Side-chain changes in a minibinder against a polymerase beta nucleotidyltransferase domain-containing protein

The target is a polymerase beta nucleotidyltransferase domain-containing protein, possibly represented here by a single domain. Its sequence is: MNIDFSGTVSVFQKYHIKKASLFGSYARGEATVDSDVDVLIDPPERMTLFDLAGMKLDLEKILCKSVDVVTYNGLSPLLKKYILADQKVLYEKR

The site centers on a largely nonpolar helical surface of the target and the loop leading into it. The binder is a helical miniprotein of 69 residues. All structures and binding effects described here are computed, and none is measured.

The starting design is: SNSAASTLKIFGAILRKIAEKYPDKKDLARKAFKEAVKENGGSLTPEIFKDYLSKYIPEEKLDELGRVQ

Modelled complex:
């Protein structure tokens, strides 16, 4: 499943995201039409629940897909190394 | 996937988090949500909803609900 993620950069900039990566089925090249887009972020220190919700909706509008957003600190310790091994960086603040 | 359904899930999640963390604010949060929906309809965003919540719940308490660490 090939979709263009370049439009997501402006969203990550708007929310001052330090780093954002694709993981899951889209990162592995296994996504179907029904797959959610899994995004891993390193957020700014003061990102609120409301900011996260707004970013999720902005990403969904651009991608026309359901988006699940997870923070690096929110990753299951049991799955962390597998997710990090699969990730594809979408954006990293300079 | 359905953007309207995703939006409703997000507002529901926010209300549930408030009810869990600040049970005494549960009814005020629901009141704020009803006001926000009435005045904004489909234009309601999480940031606008926060503004309505802040009428009844100190912004400091709302900021503590963040998922960011």
């Amino acid at each position: 499943m090939n979709i263009d993620f370049s439009g997501t950069v402006s969203v990550f900039q708007k929310y001052h995201i330090k780093k954002a990566s694709l993981f899951g089925s889209y990162a592995r090249g296994e996504a179907t039409v029904d797959s959610d887009v899994d995004v891993l972020i390193d957020p700014p220190e003061r990102m609120t629940l409301f900011d996260l919700a707004g970013m999720k909706l902005d990403l969904e509008k651009i991608l026309c897909k359901s988006v699940d957003v997870v923070t690096y600190n929110g990753l299951s310790p049991l799955l962390k190394k597998y997710i990090l091994a699969d990730q594809k960086v979408l954006y990293e603040k300079r | 996937s359905n953007s309207a359904a995703s939006t409703l899930k997000i507002f529901g999640a926010i209300l549930r988090k408030i009810a869990e963390k600040y049970p005494d604010k549960k009814d005020l949060a629901r009141k704020a949500f009803k006001e926000a929906v009435k005045e904004n309809g489909g234009s309601l965003t999480p940031e606008i909803f926060k503004d309505y919540l802040s009428k009844y719940i100190p912004e400091e308490k709302l900021d503590e609900l963040g998922r960011v660490q």

At the outset, binder helix 1 lays I10, I14 and K17 across a patch formed by target L49, F50, A53, K56 and L57. Binder P46, K50 and L53 in helix 3 and L62 in helix 4 gather around target F50, while the binder's tail reaches target P43, M47 and N73. Each candidate is built on, and compared with, the best design so far. Changes always refer to binder residues.

The first candidate carries E64->D and L65->M in helix 4, and its predicted affinity is increased. L65 only grazes target L49, whereas the longer, flexible methionine rests against both L49 and F50. Binder D63 also gains contact with target T48, and position 64 makes no lasting contact as either acid. Better coverage of the nonpolar patch is a plausible cause, although the changes are not tested separately. Both are carried forward.

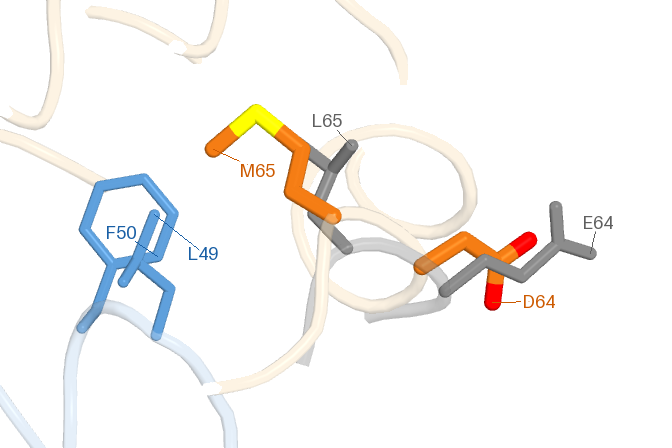
L65->M and E64->D beside target L49 and F50, with old side chains in gray, new ones in orange and target residues in blue. Throughout, dashed lines are the polar contacts of just the one model drawn; the text follows the consensus of the predictions, so the two can differ.

For L62->P, also in helix 4, the bottom line is much poorer predicted binding. The leucine lies against target F50, and with proline no reliable bound arrangement emerges. Proline lacks a backbone amide hydrogen and may distort the helix as well as remove that contact. L62 stays.

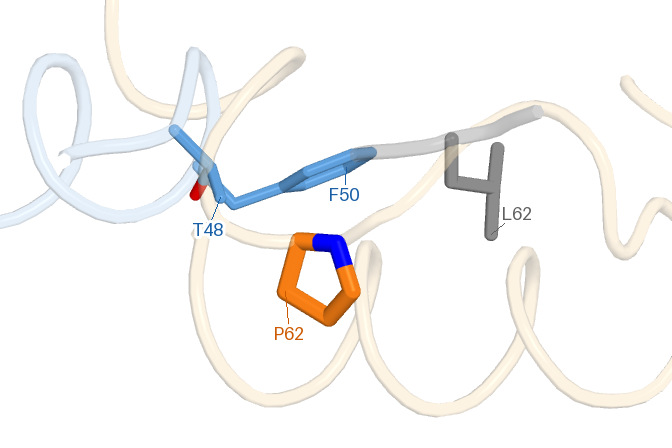
L62->P near target T48 and F50, with the variant overlaid on the earlier pose.

I10->V in helix 1 seems to leave predicted affinity about intact. Isoleucine contacts target A53 and L57; valine keeps these and adds K56, while binder I14 picks up target L49. A slightly smaller side chain with the same branching apparently serves as well. With no clear gain, I10 is retained.

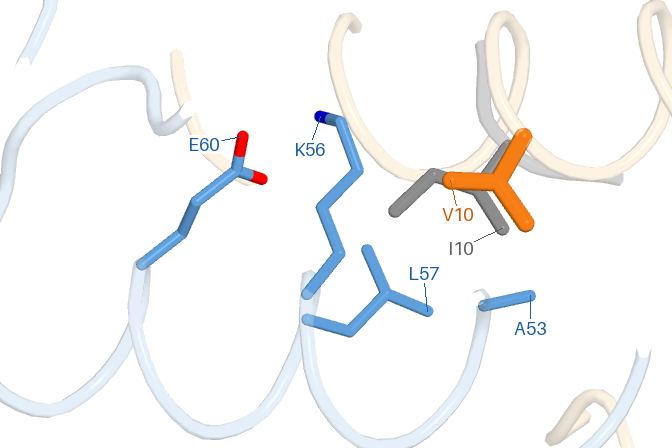
I10->V with target A53, K56, L57 and E60.

According to the model, K50->E in helix 3 likely diminishes binding severely. The lysine leans on target F50, and the glutamate variant cannot be placed with confidence. Lysine offers an aromatic ring a long hydrocarbon stem and a positive tip. Glutamate shortens the stem and reverses the charge, which may also sit badly near target D51. The change is dropped.

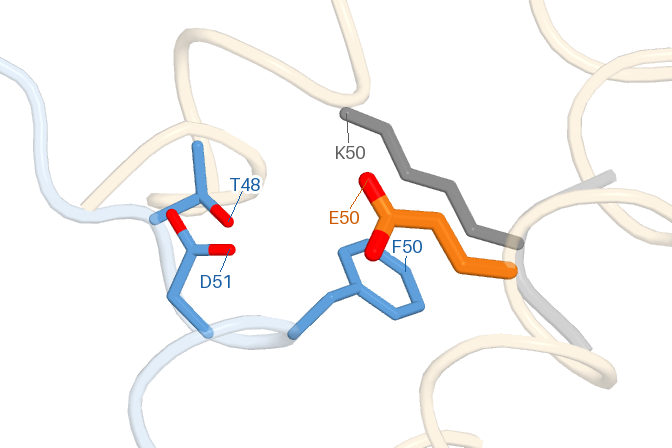
K50->E near target T48, F50 and D51, with the variant overlaid on the earlier pose.

With N2->T in helix 1 and K50->M together, the binder's predicted hold on the target is far weaker. Beforehand, N2 just brushes target S66 and K50 meets target F50; afterward, the pose is too uncertain to assign contacts. Methionine keeps a long stem without the charge, so stem length alone may be insufficient, but the threonine could also be responsible. Neither is kept.

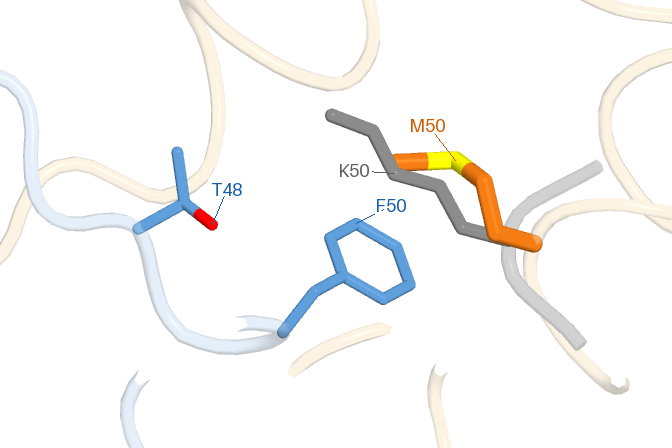
K50->M near target T48 and F50.

The next candidate has G66->V in the binder's tail, and its computed affinity rises. Glycine offers only a backbone-to-backbone hydrogen bond with target L49. Valine preserves it and adds a compact nonpolar group against target T48, L49 and F50, which probably accounts for the gain. The pose also shifts. Binder S3 replaces S6 as the hydrogen-bond partner of target E60, binder I10 and I14 gain target L49, and I10 and M65 lose target L57 and F50, respectively. V66 joins the best design so far.

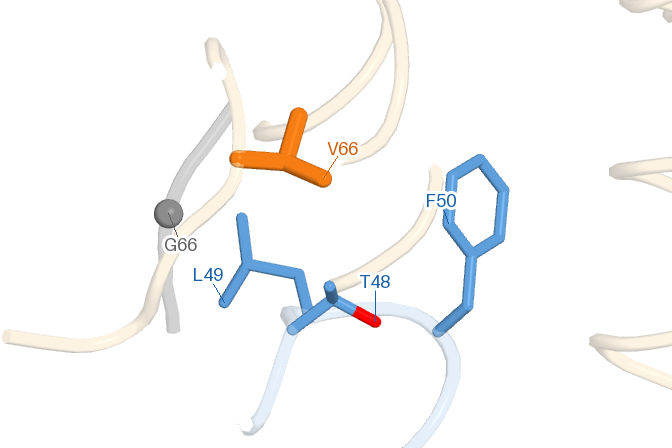
G66->V with target T48, L49 and F50.

Combining L53->Q in helix 3 with R67->F in the tail gives far poorer predicted binding. L53 supplies a nonpolar surface for target F50. R67 lies along target R46 and T48 and hydrogen-bonds to the R46 backbone, despite the nearby like charge. The variant has no dependable pose. Either a polar amide beside F50 or a ring unable to make the arginine's hydrogen bond could be at fault, and both changes are discarded.

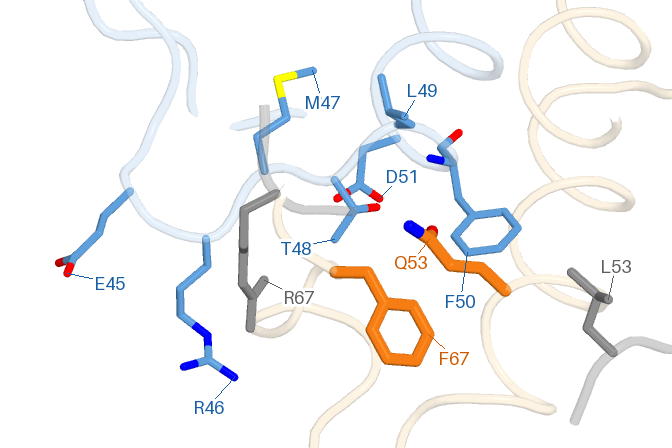
R67->F and L53->Q near target R46, T48 and F50, with the variant overlaid on the earlier pose.

N2->H with V66->Y appears to diminish modelled affinity sharply. The original N2 only skims target S66, while V66 fits against target T48, L49 and F50, and the model finds no convincing placement once both are replaced. Tyrosine may be too bulky this close to the target backbone, though the histidine's share is unknown. The pair is not adopted.

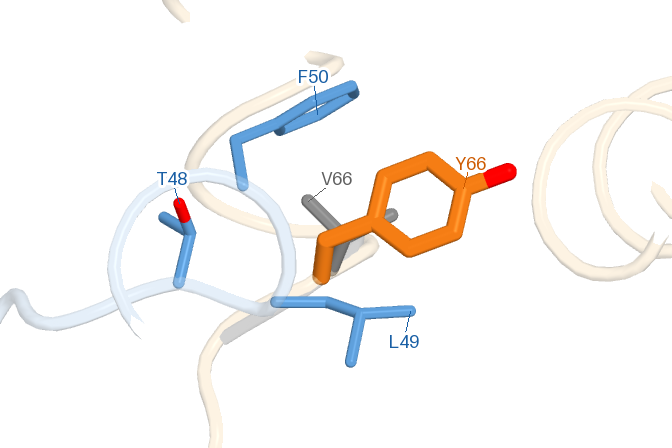
V66->Y with target T48, L49 and F50.

The model indicates that V66->F alone likely diminishes binding. Phenylalanine keeps the backbone hydrogen bond and the contacts with target L49 and F50, but loses T48. Binder I14 and K17 leave target L49, and binder R67 loses its bond to target R46, although binder E47 gains one to target Y15. A large ring seems to displace its neighbors, which would also fit the tyrosine result. Valine remains.

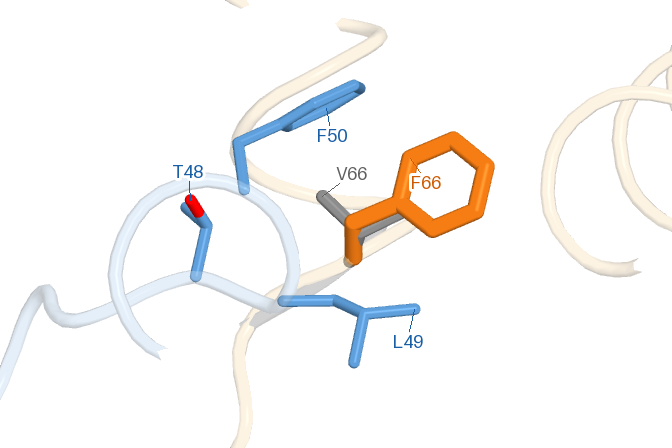
V66->F with target T48, L49 and F50.

In the variant with I14->V and L62->Q, the predicted hold is weaker. Position 14 still meets target L49 and F50, and position 62, now only at the fringe of F50, stays there as glutamine. Farther away, binder V68 loses target P43 and L52. Reduced nonpolar bulk may loosen the fit, but the local contacts do not show which change matters. Both are set aside.

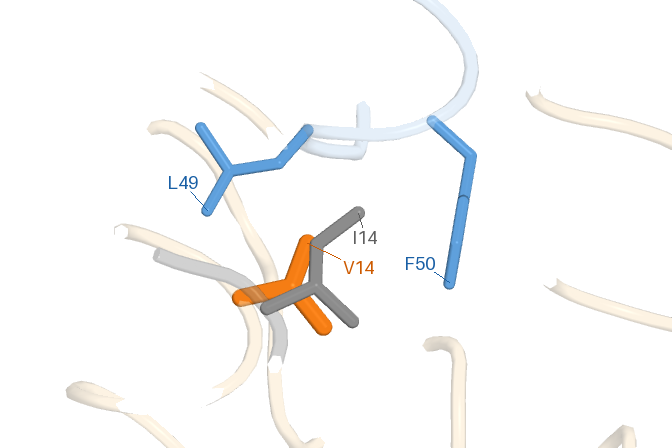
I14->V with target L49 and F50.

A candidate with S1->R at the binder's N terminus and F11->I in helix 1 has greatly decreased predicted affinity. Serine lightly touches target D36 and S66, and arginine only S66. The faint contact of F11 with target A53 disappears. Binder I10 and K17 also lose target L49, and binder P46 loses target F50. These wider losses suggest that F11 may help position the helices, although the arginine cannot be excluded. Neither change is retained.

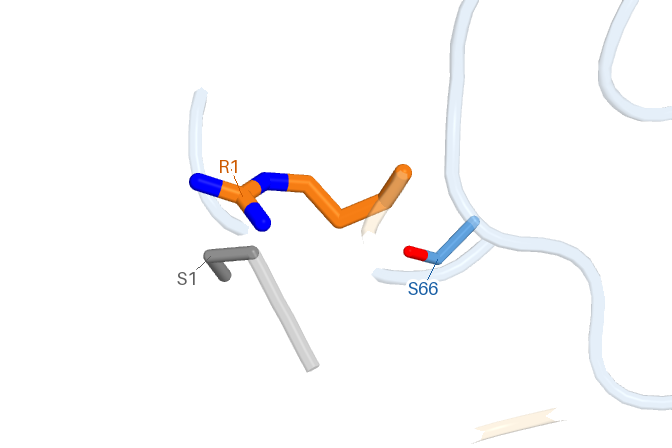
S1->R near target S66, with the old binder overlaid on the new pose.

The result for K17->E in helix 1 is essentially unaffected predicted binding. Lysine rests against target L49, whereas glutamate scarcely reaches it. This contact appears peripheral, since it can fade and the charge can reverse at little cost. The design keeps K17.

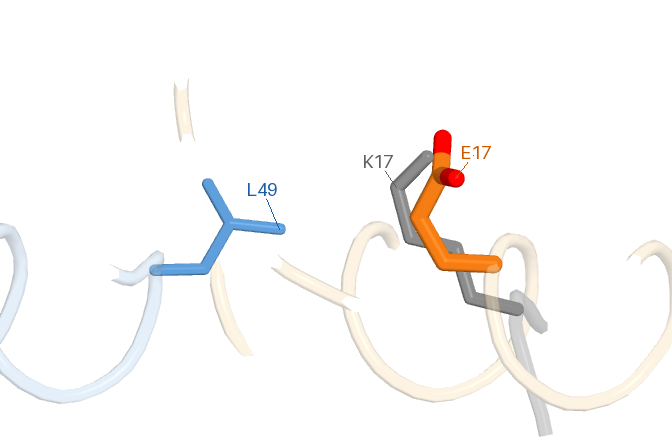
K17->E beside target L49.

S6->G in helix 1 with L28->D in helix 2 seems to enhance predicted affinity greatly. Position 6 makes only glancing contact with target K56 before and after, and position 28 has no persistent contact in either form. Binder N2, however, gains a hydrogen bond to target D36. The contacts at the changed positions do not explain so large a gain. An indirect adjustment of helix 1 is possible, but neither change can be credited alone. Both enter the best design so far.

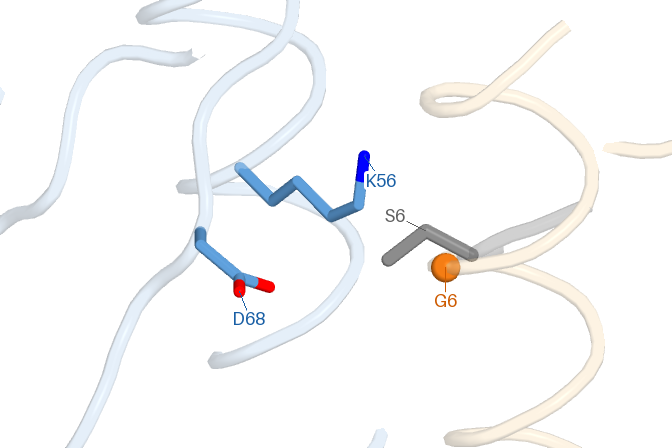
S6->G with target K56 and D68.

By the model's estimate, S3->D in helix 1 likely weakens binding. Serine hydrogen-bonds to target E60, with further bonds involving backbone atoms to target K56 and S66. Aspartate bonds to S66 but puts a negative charge against E60, and the link from binder N2 to target D36 is lost. Replacing a hydrogen-bond donor with a repelling charge is the probable cause. S3 stays.

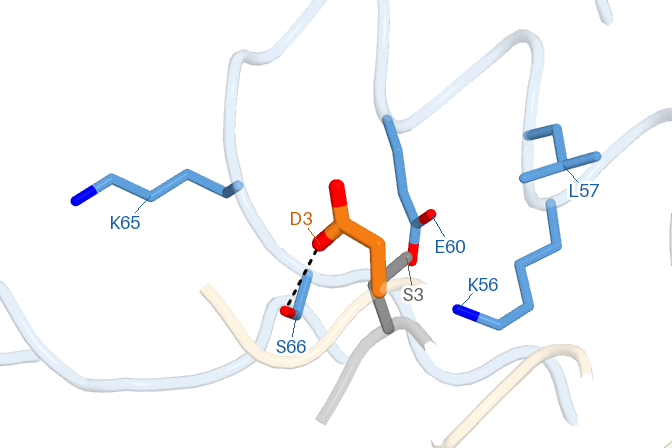
S3->D with target K56, E60 and S66.

With I10->N and K50->R, the computed hold on the target is much weaker. Asparagine keeps target A53 but trades L49 for contact and a hydrogen bond with K56. Arginine still lies against target F50, which binder L62 now also meets. Binder N2 loses its bond to target D36, and binder S3 loses those to target K56 and E60. A polar residue at position 10 may pull helix 1 out of place, but the arginine's effect is not isolated. The pair is rejected.

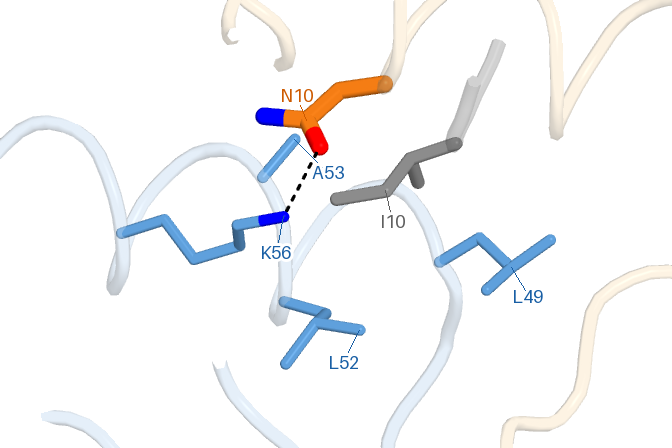
I10->N with target L49, L52, A53 and K56.

The I10->L candidate shows decreased predicted affinity. Leucine keeps target A53 but contacts L52 in place of L49, and the bond between binder N2 and target D36 again disappears. Because leucine matches isoleucine in size and valine was tolerated earlier, branching next to the backbone appears to matter here. Isoleucine is kept.

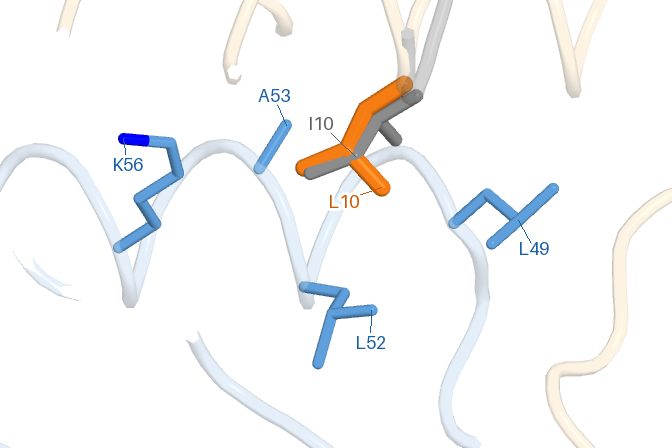
I10->L with target L49, L52, A53 and K56.

D51->E in helix 3 leaves predicted binding about the same. Neither acid makes sustained contact with the target, so the added length presumably has little to act on. The change is not carried forward.

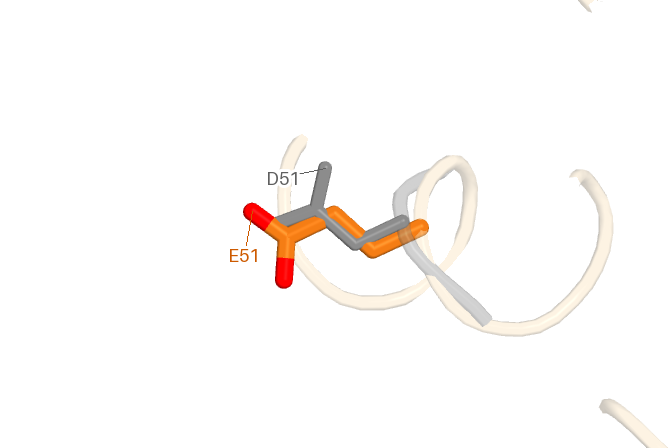
D51->E, with no target residue close enough to be drawn.

The best design overall carries S6->G, L28->D, E64->D, L65->M and G66->V. It is predicted to bind far better than the starting design, and its interface is modelled with confidence. Its sequence is: SNSAAGTLKIFGAILRKIAEKYPDKKDDARKAFKEAVKENGGSLTPEIFKDYLSKYIPEEKLDDMVRVQ

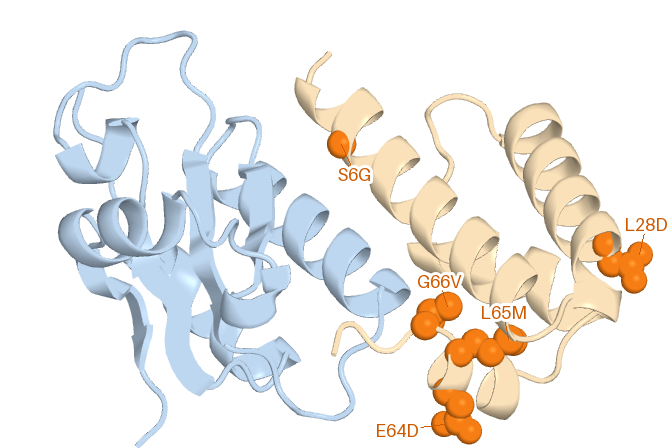
The final complex, with the target in pale blue, the binder in pale orange and side chains that differ from the start as orange spheres.

For this target, the predictions favor close nonpolar coverage of L49, F50 and A53, supplied by binder I10, I14, P46, L53 and the stem of K50. Position 10 does best with a side chain branched next to the backbone, such as isoleucine or valine. Position 66 favors a compact valine, which covers target T48, L49 and F50 while keeping its backbone bond to L49. The rest of the tail follows the target loop, with binder R67 bonded to the backbone of target R46, binder V68 against target P43, M47 and L52, and binder Q69 bonded to the backbone of target P43. At the other end, small neutral polar residues suit the site, with binder N2 bonding to target D36 and binder S3 to target E60. The G6 and D28 pair and the D64 and M65 pair are each favored together, with individual contributions unresolved.

The predictions disfavor an acid at binder position 3 or 50, proline at 62, leucine at 10 and an aromatic ring at 66. Polar replacements at binder positions 10, 53 and 62 also fare poorly, though only in paired changes. Binder positions 17 and 51 each accept glutamate with little predicted effect.